The starting design was a 121-residue nanobody, modelled against a largely helical surface of the plasmid maintenance system killer protein from the endosymbiont GvMRE of Glomus versiforme.

Target sequence: MTAKKLFKDKDTEKVWNRIFVKKWSPSLQKKAWEEMTTLFAFAANLNQLKTIFGTDLEKLKGRRQGQHSIRVNDQFRLCFIWETGKVYQVELVDYHKERK

Starting nanobody: QVQLQESGGGLVQAGGSLRLSCTYSGQTSDGPVKGWFRQAPGKERETVATIANFNGRTQYADAVKGRFTISRDNAKDTVYLEMNSLKPEDTAVYYCASITLTGDFTQYYNWGQGTQVTVSS

Backbone model:
């Protein structure tokens, strides 16, 4: 593994940089940006993340074992790795497509 | 120049109530997290309550849950701390803060000057 990246893909990075991504609705992108901002602000302590996000934060299993997710809406989540007060590999994911 | 202005501290009897206010301006008004912190003599500064600016999510220290309420008025760039059922253990200097992110996503705290809250038994 070469270097840990903050964003898993370019589309999520565009959302963070407020560059419009045509495949996603404007409301989804705004909400995802707000949740990312909150995630980064509380990232130093996992217990703070659990408190601020409550049941919207989940530790993932299976093929995403080692990741967490934050619910953005009924269909989309922000998935990420948390390690030692840092967040990596942030990805806006269509969770309905991930259902298996 | 002052970017955070606190008010509302004072002396109150145990069981009483107090409301703190913090007005934010400039860069501190845009930060993603606002909060109240406190420091009693001989102790480290601790989190009391925080509120996420964009989505309104709140966090409270266990010692104040059910007694304190953080809220905001975005039109006035003001964050409040309603303190009810006050105890002598709540005696401390209370600080408001705006938590912003640096370019490397490290948290940076902008602190107010603090306001004394003294709860007499």
């Amino acid at each position: 593994m070469t270097a840990k990246k903050l964003f898993k893909d370019k589309d999520t990075e565009k959302v963070w940089n407020r560059i419009f991504v045509k495949k996603w609705s404007p409301s989804l992108q705004k909400k995802a940006w707000e949740e990312m901002t909150t995630l980064f602000a509380f990232a130093a302590n996992l217990n703070q993340l659990k408190t601020i996000f409550g049941t919207d934060l989940e530790k993932l299993k299976g093929r995403r074992q080692g990741q967490h997710s934050i619910r953005v809406n009924d269909q989309f989540r922000l998935c990420f790795i948390w390690e030692t007060g840092k967040v990596y590999q942030v990805e806006l994911v269509d969770y309905h497509k991930e259902r298996k | 120049q002052v970017q955070l202005q606190e008010s509302g501290g004072g002396l109150v009897q145990a069981g009483g109530s107090l409301r703190l206010s913090c007005t934010y301006s400039g860069q501190t008004s845009d930060g993603p997290v606002k909060g109240w912190f406190r420091q009693a003599p001989g102790k480290e500064r601790e989190t009391v309550a925080t509120i996420a600016n964009f989505n309104g999510r709140t966090q409270y220290a266990d010692a104040v849950k059910g007694r304190f309420t953080i809220s905001r008025d975005n039109a006035k760039d003001t964050v409040y701390l309603e303190m009810n059922s006050l105890k002598p253990e709540d005696t401390a200097v209370y600080y408001c803060a705006s938590i912003t992110l640096t370019g490397d996503f490290t948290q940076y705290y902008n602190w107010g000057q603090g306001t004394q809250v003294t709860v007499s038994s």

Residues are numbered sequentially along each chain, not by an antibody scheme. All structures and outcomes here were computed, and none was checked by experiment.

In CDR2, Phe54 lay against the target's Trp33, Glu34 and Thr37, while Asn55 hydrogen-bonded to its Glu35 and Thr38. Arg57 formed salt bridges with target Glu35 and Asp56, and Gln59 rested on target Thr51. The binder's Val33 and Thr50 both met target Phe42. From CDR3, Leu101, Phe105 and Gln107 covered a hydrophobic patch made of the target's Leu6, Trp16, Phe40 and Ala41. Each trial mutated the best nanobody so far, the incumbent, and was compared with it.

The first trial, Pro32→Gly/Ala52→Leu, was predicted to be severely damaging. Pro32 in CDR1 had grazed target Thr37 and Ala41, and Ala52 in CDR2 had grazed target Thr38. The variant could not be placed with confidence. Glycine may have loosened the loop, or leucine may have lacked room, and the starting design remained the incumbent.

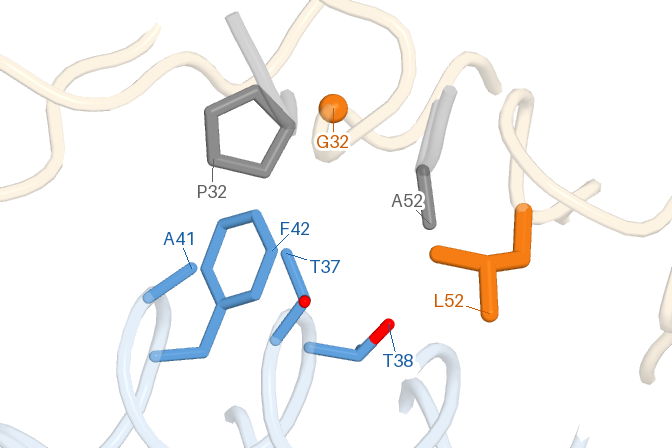
Ala52→Leu and Pro32→Gly near target Thr37, Thr38, Ala41 and Phe42, with old side chains gray, new ones orange and target residues blue. Here and below, any dashes link polar atoms that lie close in one sampled model; the text follows the consensus of the predictions, so the two can differ.

With Pro32→Ala/Asn55→Thr, predicted affinity increased greatly. Ala32 made the same light contacts as proline. Thr55 kept the hydrogen bond to target Thr38 and traded the one to Glu35 for packing against Glu34 and Glu35. Threonine offers a methyl beside its hydroxyl, which plausibly suited this helix face, though either mutation could have contributed. This variant became the incumbent.

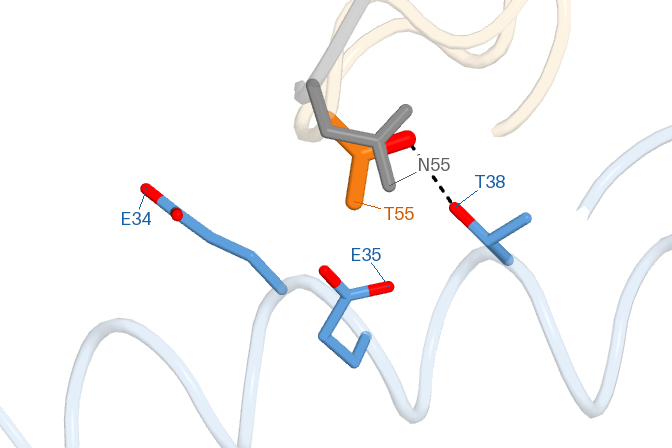
Asn55→Thr beside target Glu34, Glu35 and Thr38.

Arg57→Asn/Leu101→Trp brought a large decrease in predicted affinity. Arg57 had paired with target Glu35 and Asp56, lain along Ile52 and Phe53, and hydrogen-bonded to the Phe53 backbone. Asparagine has neither that reach nor that charge, and tryptophan may have crowded target Phe40 and Ala41, where Leu101 had sat. No reliable pose emerged to distinguish these possibilities.

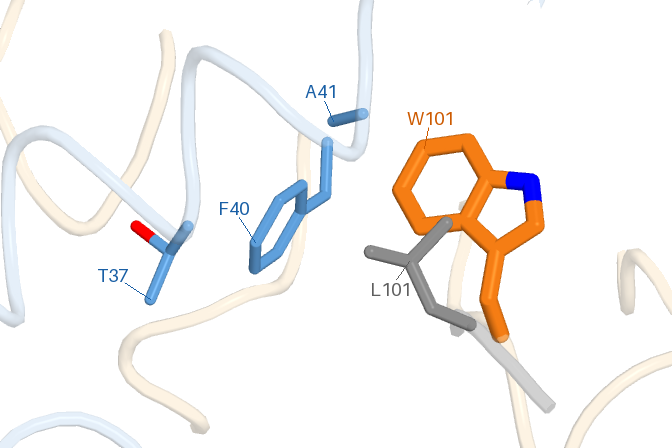
Leu101→Trp, overlaid on the incumbent's pose, near target Thr37, Phe40 and Ala41.

Val33→Phe/Thr58→Leu was predicted to be tolerated, with no clear gain. The ring at position 33 kept valine's contact with target Phe42 and added Ala41, while Leu58, like threonine, only brushed target Ile52. There was apparently room for larger side chains, but the incumbent stayed.

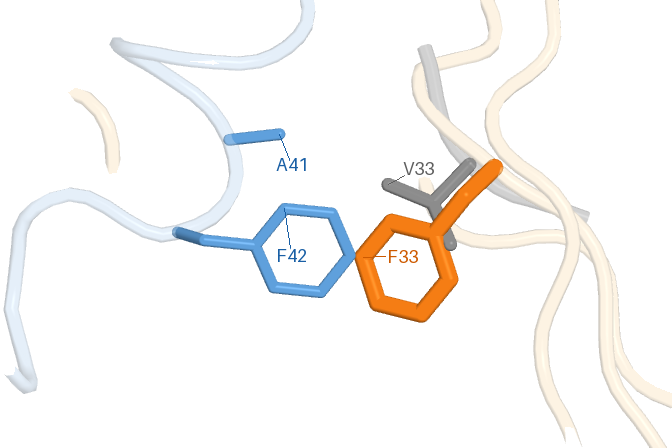
Val33→Phe beside target Ala41 and Phe42.

Predicted affinity decreased with Arg57→Ala/Thr58→Asn. Ala57 still touched target Ile52, but the salt bridges and backbone hydrogen bond were gone, and Asn58 made no lasting contact. The binder's Thr55 also exchanged target Glu34 and Glu35 for Ile52 and Phe53. Losing arginine's interactions seemed the likelier cause, since position 58 had contributed so little contact.

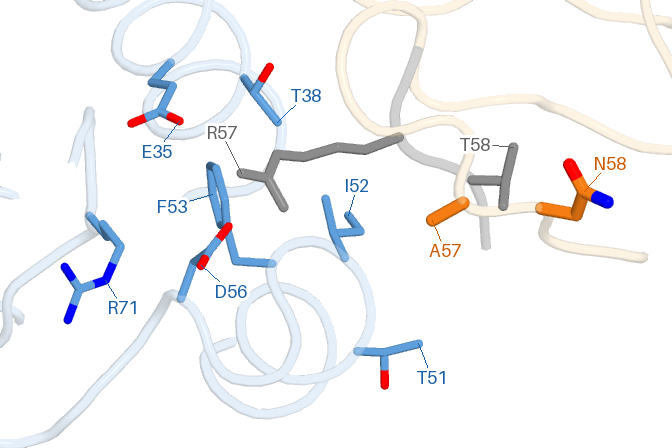
Arg57→Ala and Thr58→Asn amid target Glu35, Ile52, Phe53 and Asp56.

The next trial, Ala32→Gly/Arg57→Gln, was predicted to be highly damaging. Glutamine can donate hydrogen bonds, but it cannot reproduce arginine's salt bridges to the target's acidic pair. Glycine also removed the methyl that had skimmed target Thr37 and Ala41. With no trustworthy pose, either explanation remained open.

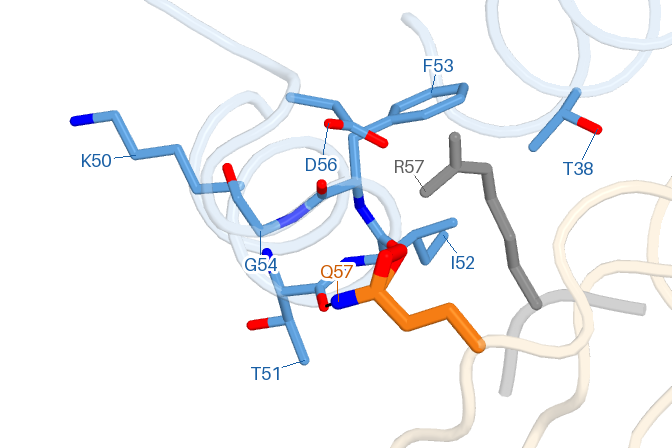
Arg57→Gln near target Thr38, Ile52, Phe53 and Asp56.

Phe54→Met/Phe105→Ser lowered predicted affinity. Phe54 had packed on target Trp33, Glu34 and Thr37, and Phe105 on target Leu6, Trp16 and Phe40. Without these rings the nanobody adopted a different pose, in which Met54 merely grazed target Arg18 and Trp33, and Ser105 grazed Leu6. The aromatic side chains had probably helped to fix its orientation.

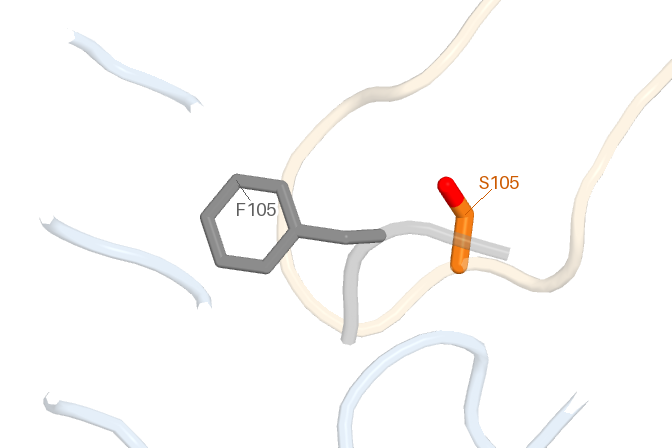
Phe105→Ser, with the incumbent overlaid on the variant's pose and no target residue near enough to draw.

For Phe54→Met/Thr55→His, the decrease in predicted affinity was large. The pose shifted, Met54 had no stable partner, and His55 lay on target Trp33 instead of hydrogen-bonding to Thr38. The binder's Arg57 also left target Ile52, and Leu101 replaced Phe105 against target Trp16. Changes in CDR2 thus seemed to disturb contacts as far away as CDR3.

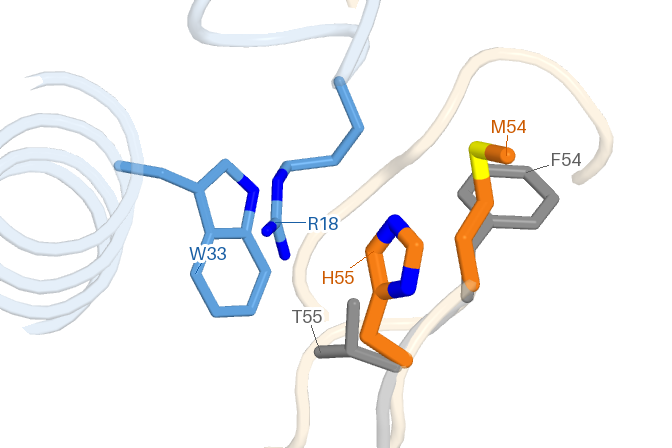
Phe54→Met and Thr55→His near target Arg18 and Trp33, with the incumbent overlaid on the variant's pose.

Phe54→Trp/Arg57→Gly was predicted to be very damaging. Tryptophan kept an aromatic ring at position 54, though a bulkier one, while glycine removed every side-chain interaction at position 57. No dependable pose was found. Because arginine was lost too, this said little about tryptophan itself.

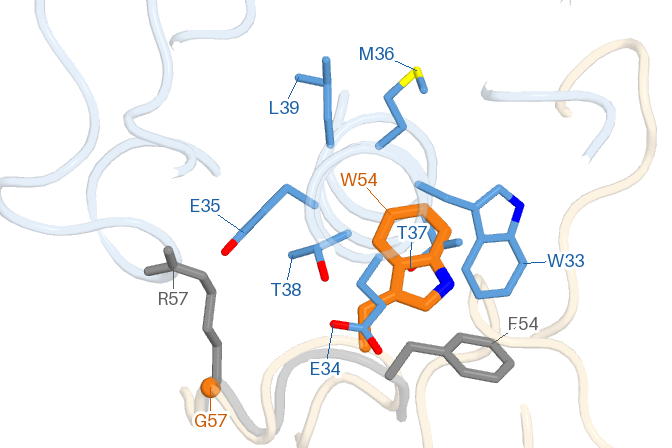
Phe54→Trp and Arg57→Gly, overlaid on the incumbent's pose, beside target Trp33, Glu34, Glu35, Thr37 and Thr38.

Thr28→Ile/Val33→Ala, both in CDR1, was predicted to be advantageous. Position 28 had no persistent target contact before or after, and Ala33 packed on target Phe42 as valine had. Elsewhere, the binder's Thr50 regained its packing on target Phe42, and Gln107 on target Ala41. The interface may have settled more closely, but the contacts did not show which mutation was responsible. Both were carried forward in the new incumbent.

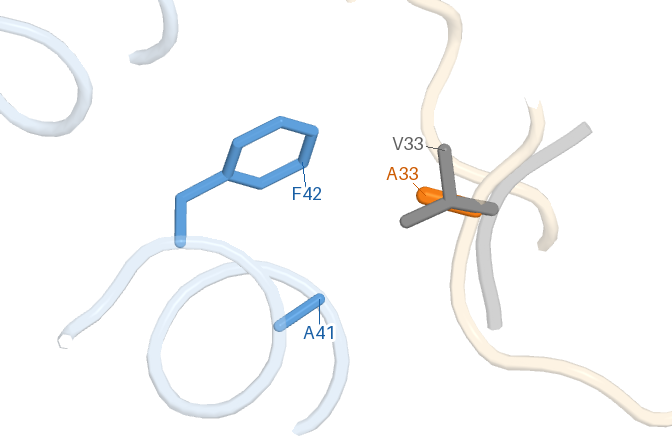
Val33→Ala beside target Ala41 and Phe42.

With Phe54→Tyr/Thr106→Gly, predicted affinity decreased. The nanobody sat differently, and Tyr54 held none of phenylalanine's contacts. In CDR3, Thr106 had brushed target Lys86, whereas Gly106 skimmed target Lys4, Leu6, Val87 and Tyr88. The added hydroxyl or a more flexible loop might have favored the move.

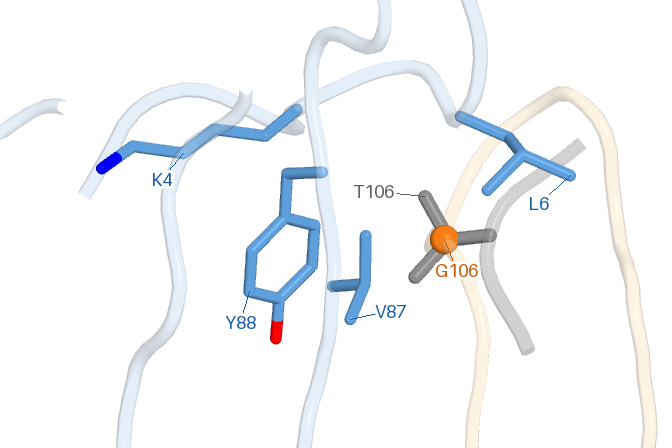
Thr106→Gly near target Lys4, Leu6, Val87 and Tyr88, with the incumbent overlaid on the variant's pose.

A steep decrease in predicted affinity followed Phe105→Met/Thr106→Ile. In an altered pose, Met105 had left target Trp16 and Phe40 and only grazed Lys4 and Leu6, while Ile106 made faint contact with target Lys4 and Tyr88. Both new side chains were hydrophobic, suggesting that this patch needed the shape of a ring as well as nonpolar surface.

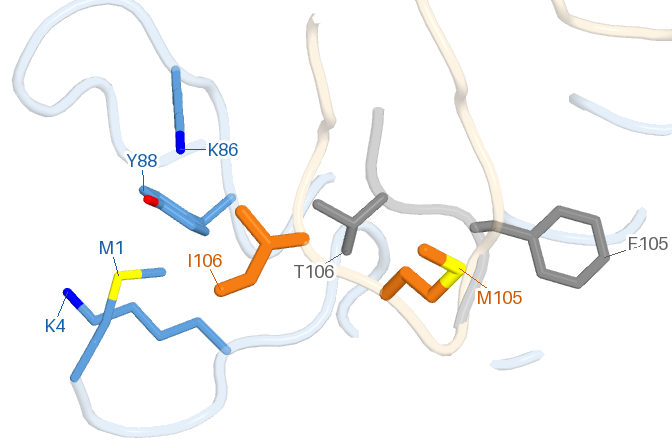
Phe105→Met and Thr106→Ile near target Lys4, Lys86 and Tyr88, with the incumbent overlaid on the variant's pose.

Thr55→Ala/Thr58→Val was predicted to be strongly damaging. Ala55 still packed on target Glu34, but lost Glu35 and the hydrogen bond to Thr38. Val58 brushed target Ile52, much as threonine had. Since a hydrophobic leucine at position 58 had been tolerated earlier, the evidence pointed toward Thr55 and its hydroxyl.

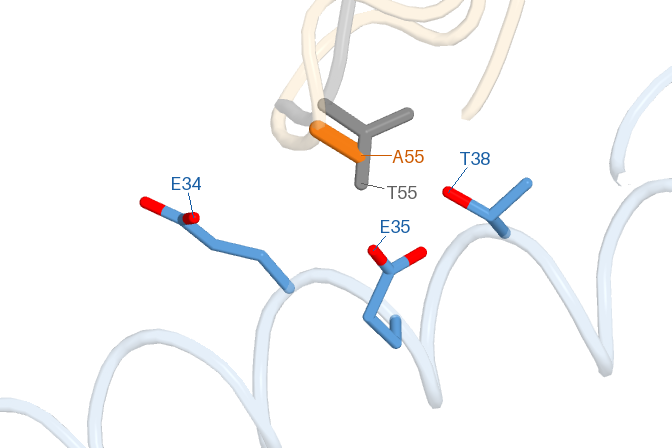
Thr55→Ala beside target Glu34, Glu35 and Thr38.

Ala33→Ile/Phe54→Asn decreased predicted affinity. The binder took up another pose, with Ile33 on target Phe40 rather than Phe42, and Asn54 without a regular partner. Position 33 had already accommodated valine and phenylalanine, so the missing ring at position 54 was the stronger suspect.

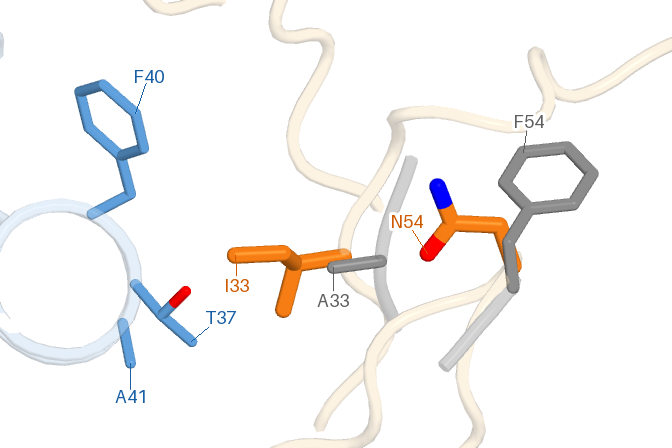
Ala33→Ile and Phe54→Asn near target Thr37, Phe40 and Ala41, with the incumbent overlaid on the variant's pose.

Predicted affinity decreased sharply with Ala32→Met/Gln107→Trp. Ala32 and Gln107 had both packed on target Ala41, and Gln107 had hydrogen-bonded to the backbone of target Phe40. In a changed pose, Met32 met target Trp16 and Phe40, while Trp107 spread over Leu6, Phe40, Ala43 and Lys86. The new packing apparently failed to make up for the lost hydrogen bond and original fit.

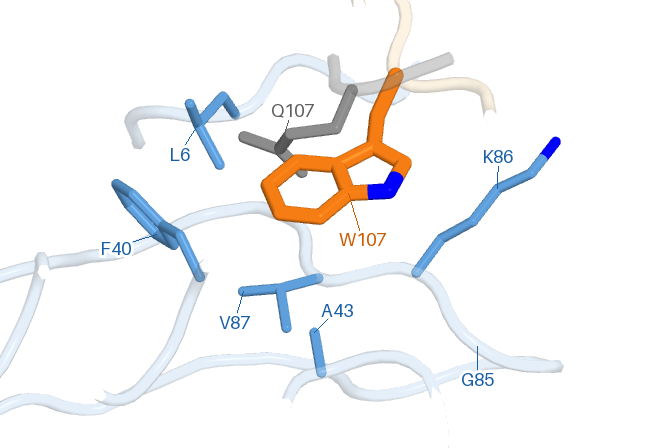
Gln107→Trp near target Leu6, Phe40, Ala43 and Lys86, with the incumbent overlaid on the variant's pose.

The CDR3 pair Ile99→Leu/Phe105→Arg was predicted to be heavily damaging. Leu99 packed on target Ala41, which isoleucine had only skimmed. Arg105 still reached target Leu6 and Phe40 but lost Trp16, and the binder's Gln59 and Gln107 slipped off target Ile52 and Ala41, respectively. A charged side chain was probably a poor substitute for a ring in these hydrophobic surroundings.

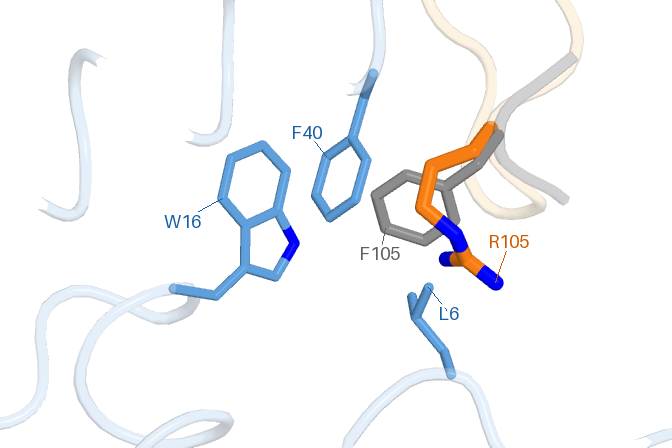
Phe105→Arg beside target Leu6, Trp16 and Phe40.

Ala32→Phe/Gln59→His left predicted affinity essentially unchanged. Phe32 packed on target Trp16 and Thr37 in place of Ala41, and His59 kept target Thr51 while exchanging Ile52 for Gln48. Both positions seemed able to find alternative partners, but with no net gain the incumbent was retained.

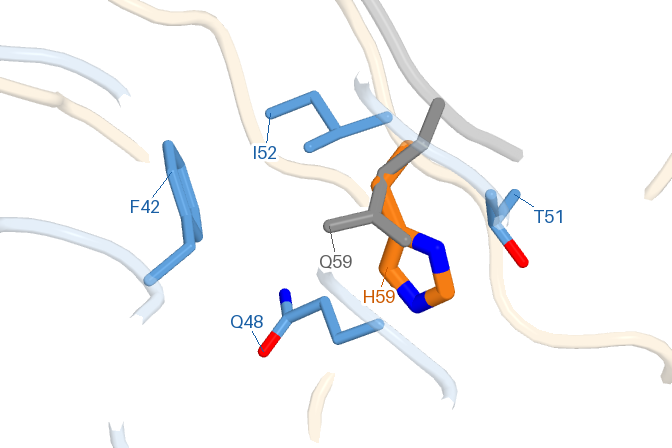
Gln59→His near target Phe42, Gln48, Thr51 and Ile52.

Gln59→Arg/Asp104→Ser produced a large decrease in predicted affinity. Gln59 had rested on target Thr51 and Ile52, and Asp104 had lightly touched target Lys86. Together the mutations made the binder more positive, perhaps unhelpful against a lysine-rich target, but the variant had no convincing pose in which to check that idea.

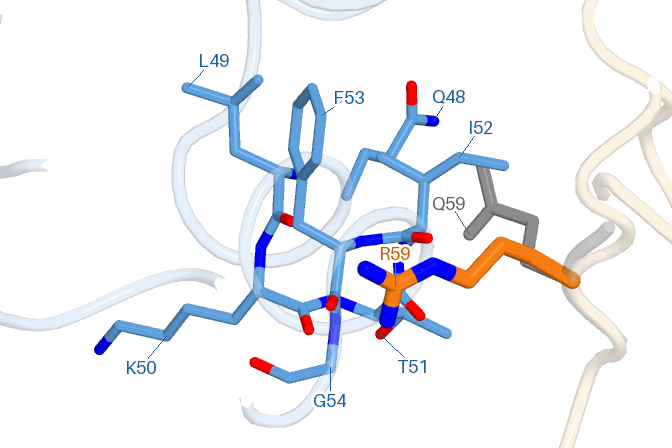
Gln59→Arg, overlaid on the incumbent's pose, near target Gln48, Lys50, Thr51 and Ile52.

Phe54→Glu/Phe105→Gly was predicted to be severely damaging. It put a negative charge where a ring had lain against target Trp33 and the acidic Glu34, and removed the side chain that had covered target Leu6, Trp16 and Phe40. The variant could not be reliably positioned, consistent with the loss of both aromatic anchors.

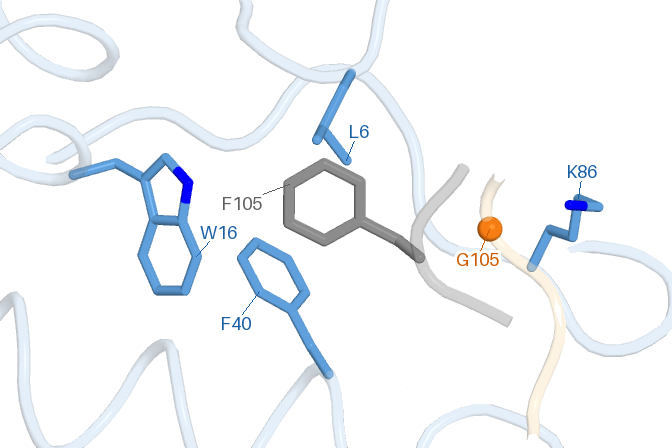
Phe105→Gly, overlaid on the incumbent's pose, beside target Leu6, Trp16, Phe40 and Lys86.

The best design overall therefore carried Thr28→Ile/Pro32→Ala/Val33→Ala/Asn55→Thr. Its modelled interface was confident, and its predicted affinity was far above that of the starting nanobody.

Final nanobody: QVQLQESGGGLVQAGGSLRLSCTYSGQISDGAAKGWFRQAPGKERETVATIANFTGRTQYADAVKGRFTISRDNAKDTVYLEMNSLKPEDTAVYYCASITLTGDFTQYYNWGQGTQVTVSS

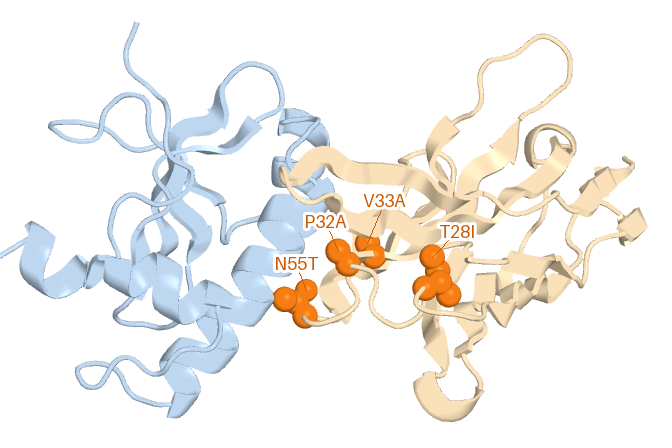
The final complex, with the target pale blue, the binder pale orange and side chains that differ from the start as orange spheres.

Because mutations came in pairs, the lessons about single positions remained inferences. In CDR2, the predictions favored phenylalanine at 54 against the target's Trp33 helix, and threonine at 55 to pack on target Glu34 and Glu35 while hydrogen-bonding to Thr38. At 57 they favored arginine, long enough to lie along target Ile52 and Phe53 and charged to pair with Glu35 and Asp56. In CDR3, they favored phenylalanine at 105 on target Leu6, Trp16 and Phe40, supported by the binder's Leu101 and by Gln107, whose amide could bond to the target backbone.

Binder positions 32 and 33, facing target Ala41 and Phe42, did best as alanines, although each could accept phenylalanine, and position 58 contributed little contact. The predictions argued against glycine at 32, tryptophan at 101 or 107, and added positive charge at 59 or 104, each seen only alongside another mutation. Most consistently, they favored keeping Phe54, Thr55, Arg57 and Phe105, since every variant that gave up one of them had lower predicted affinity.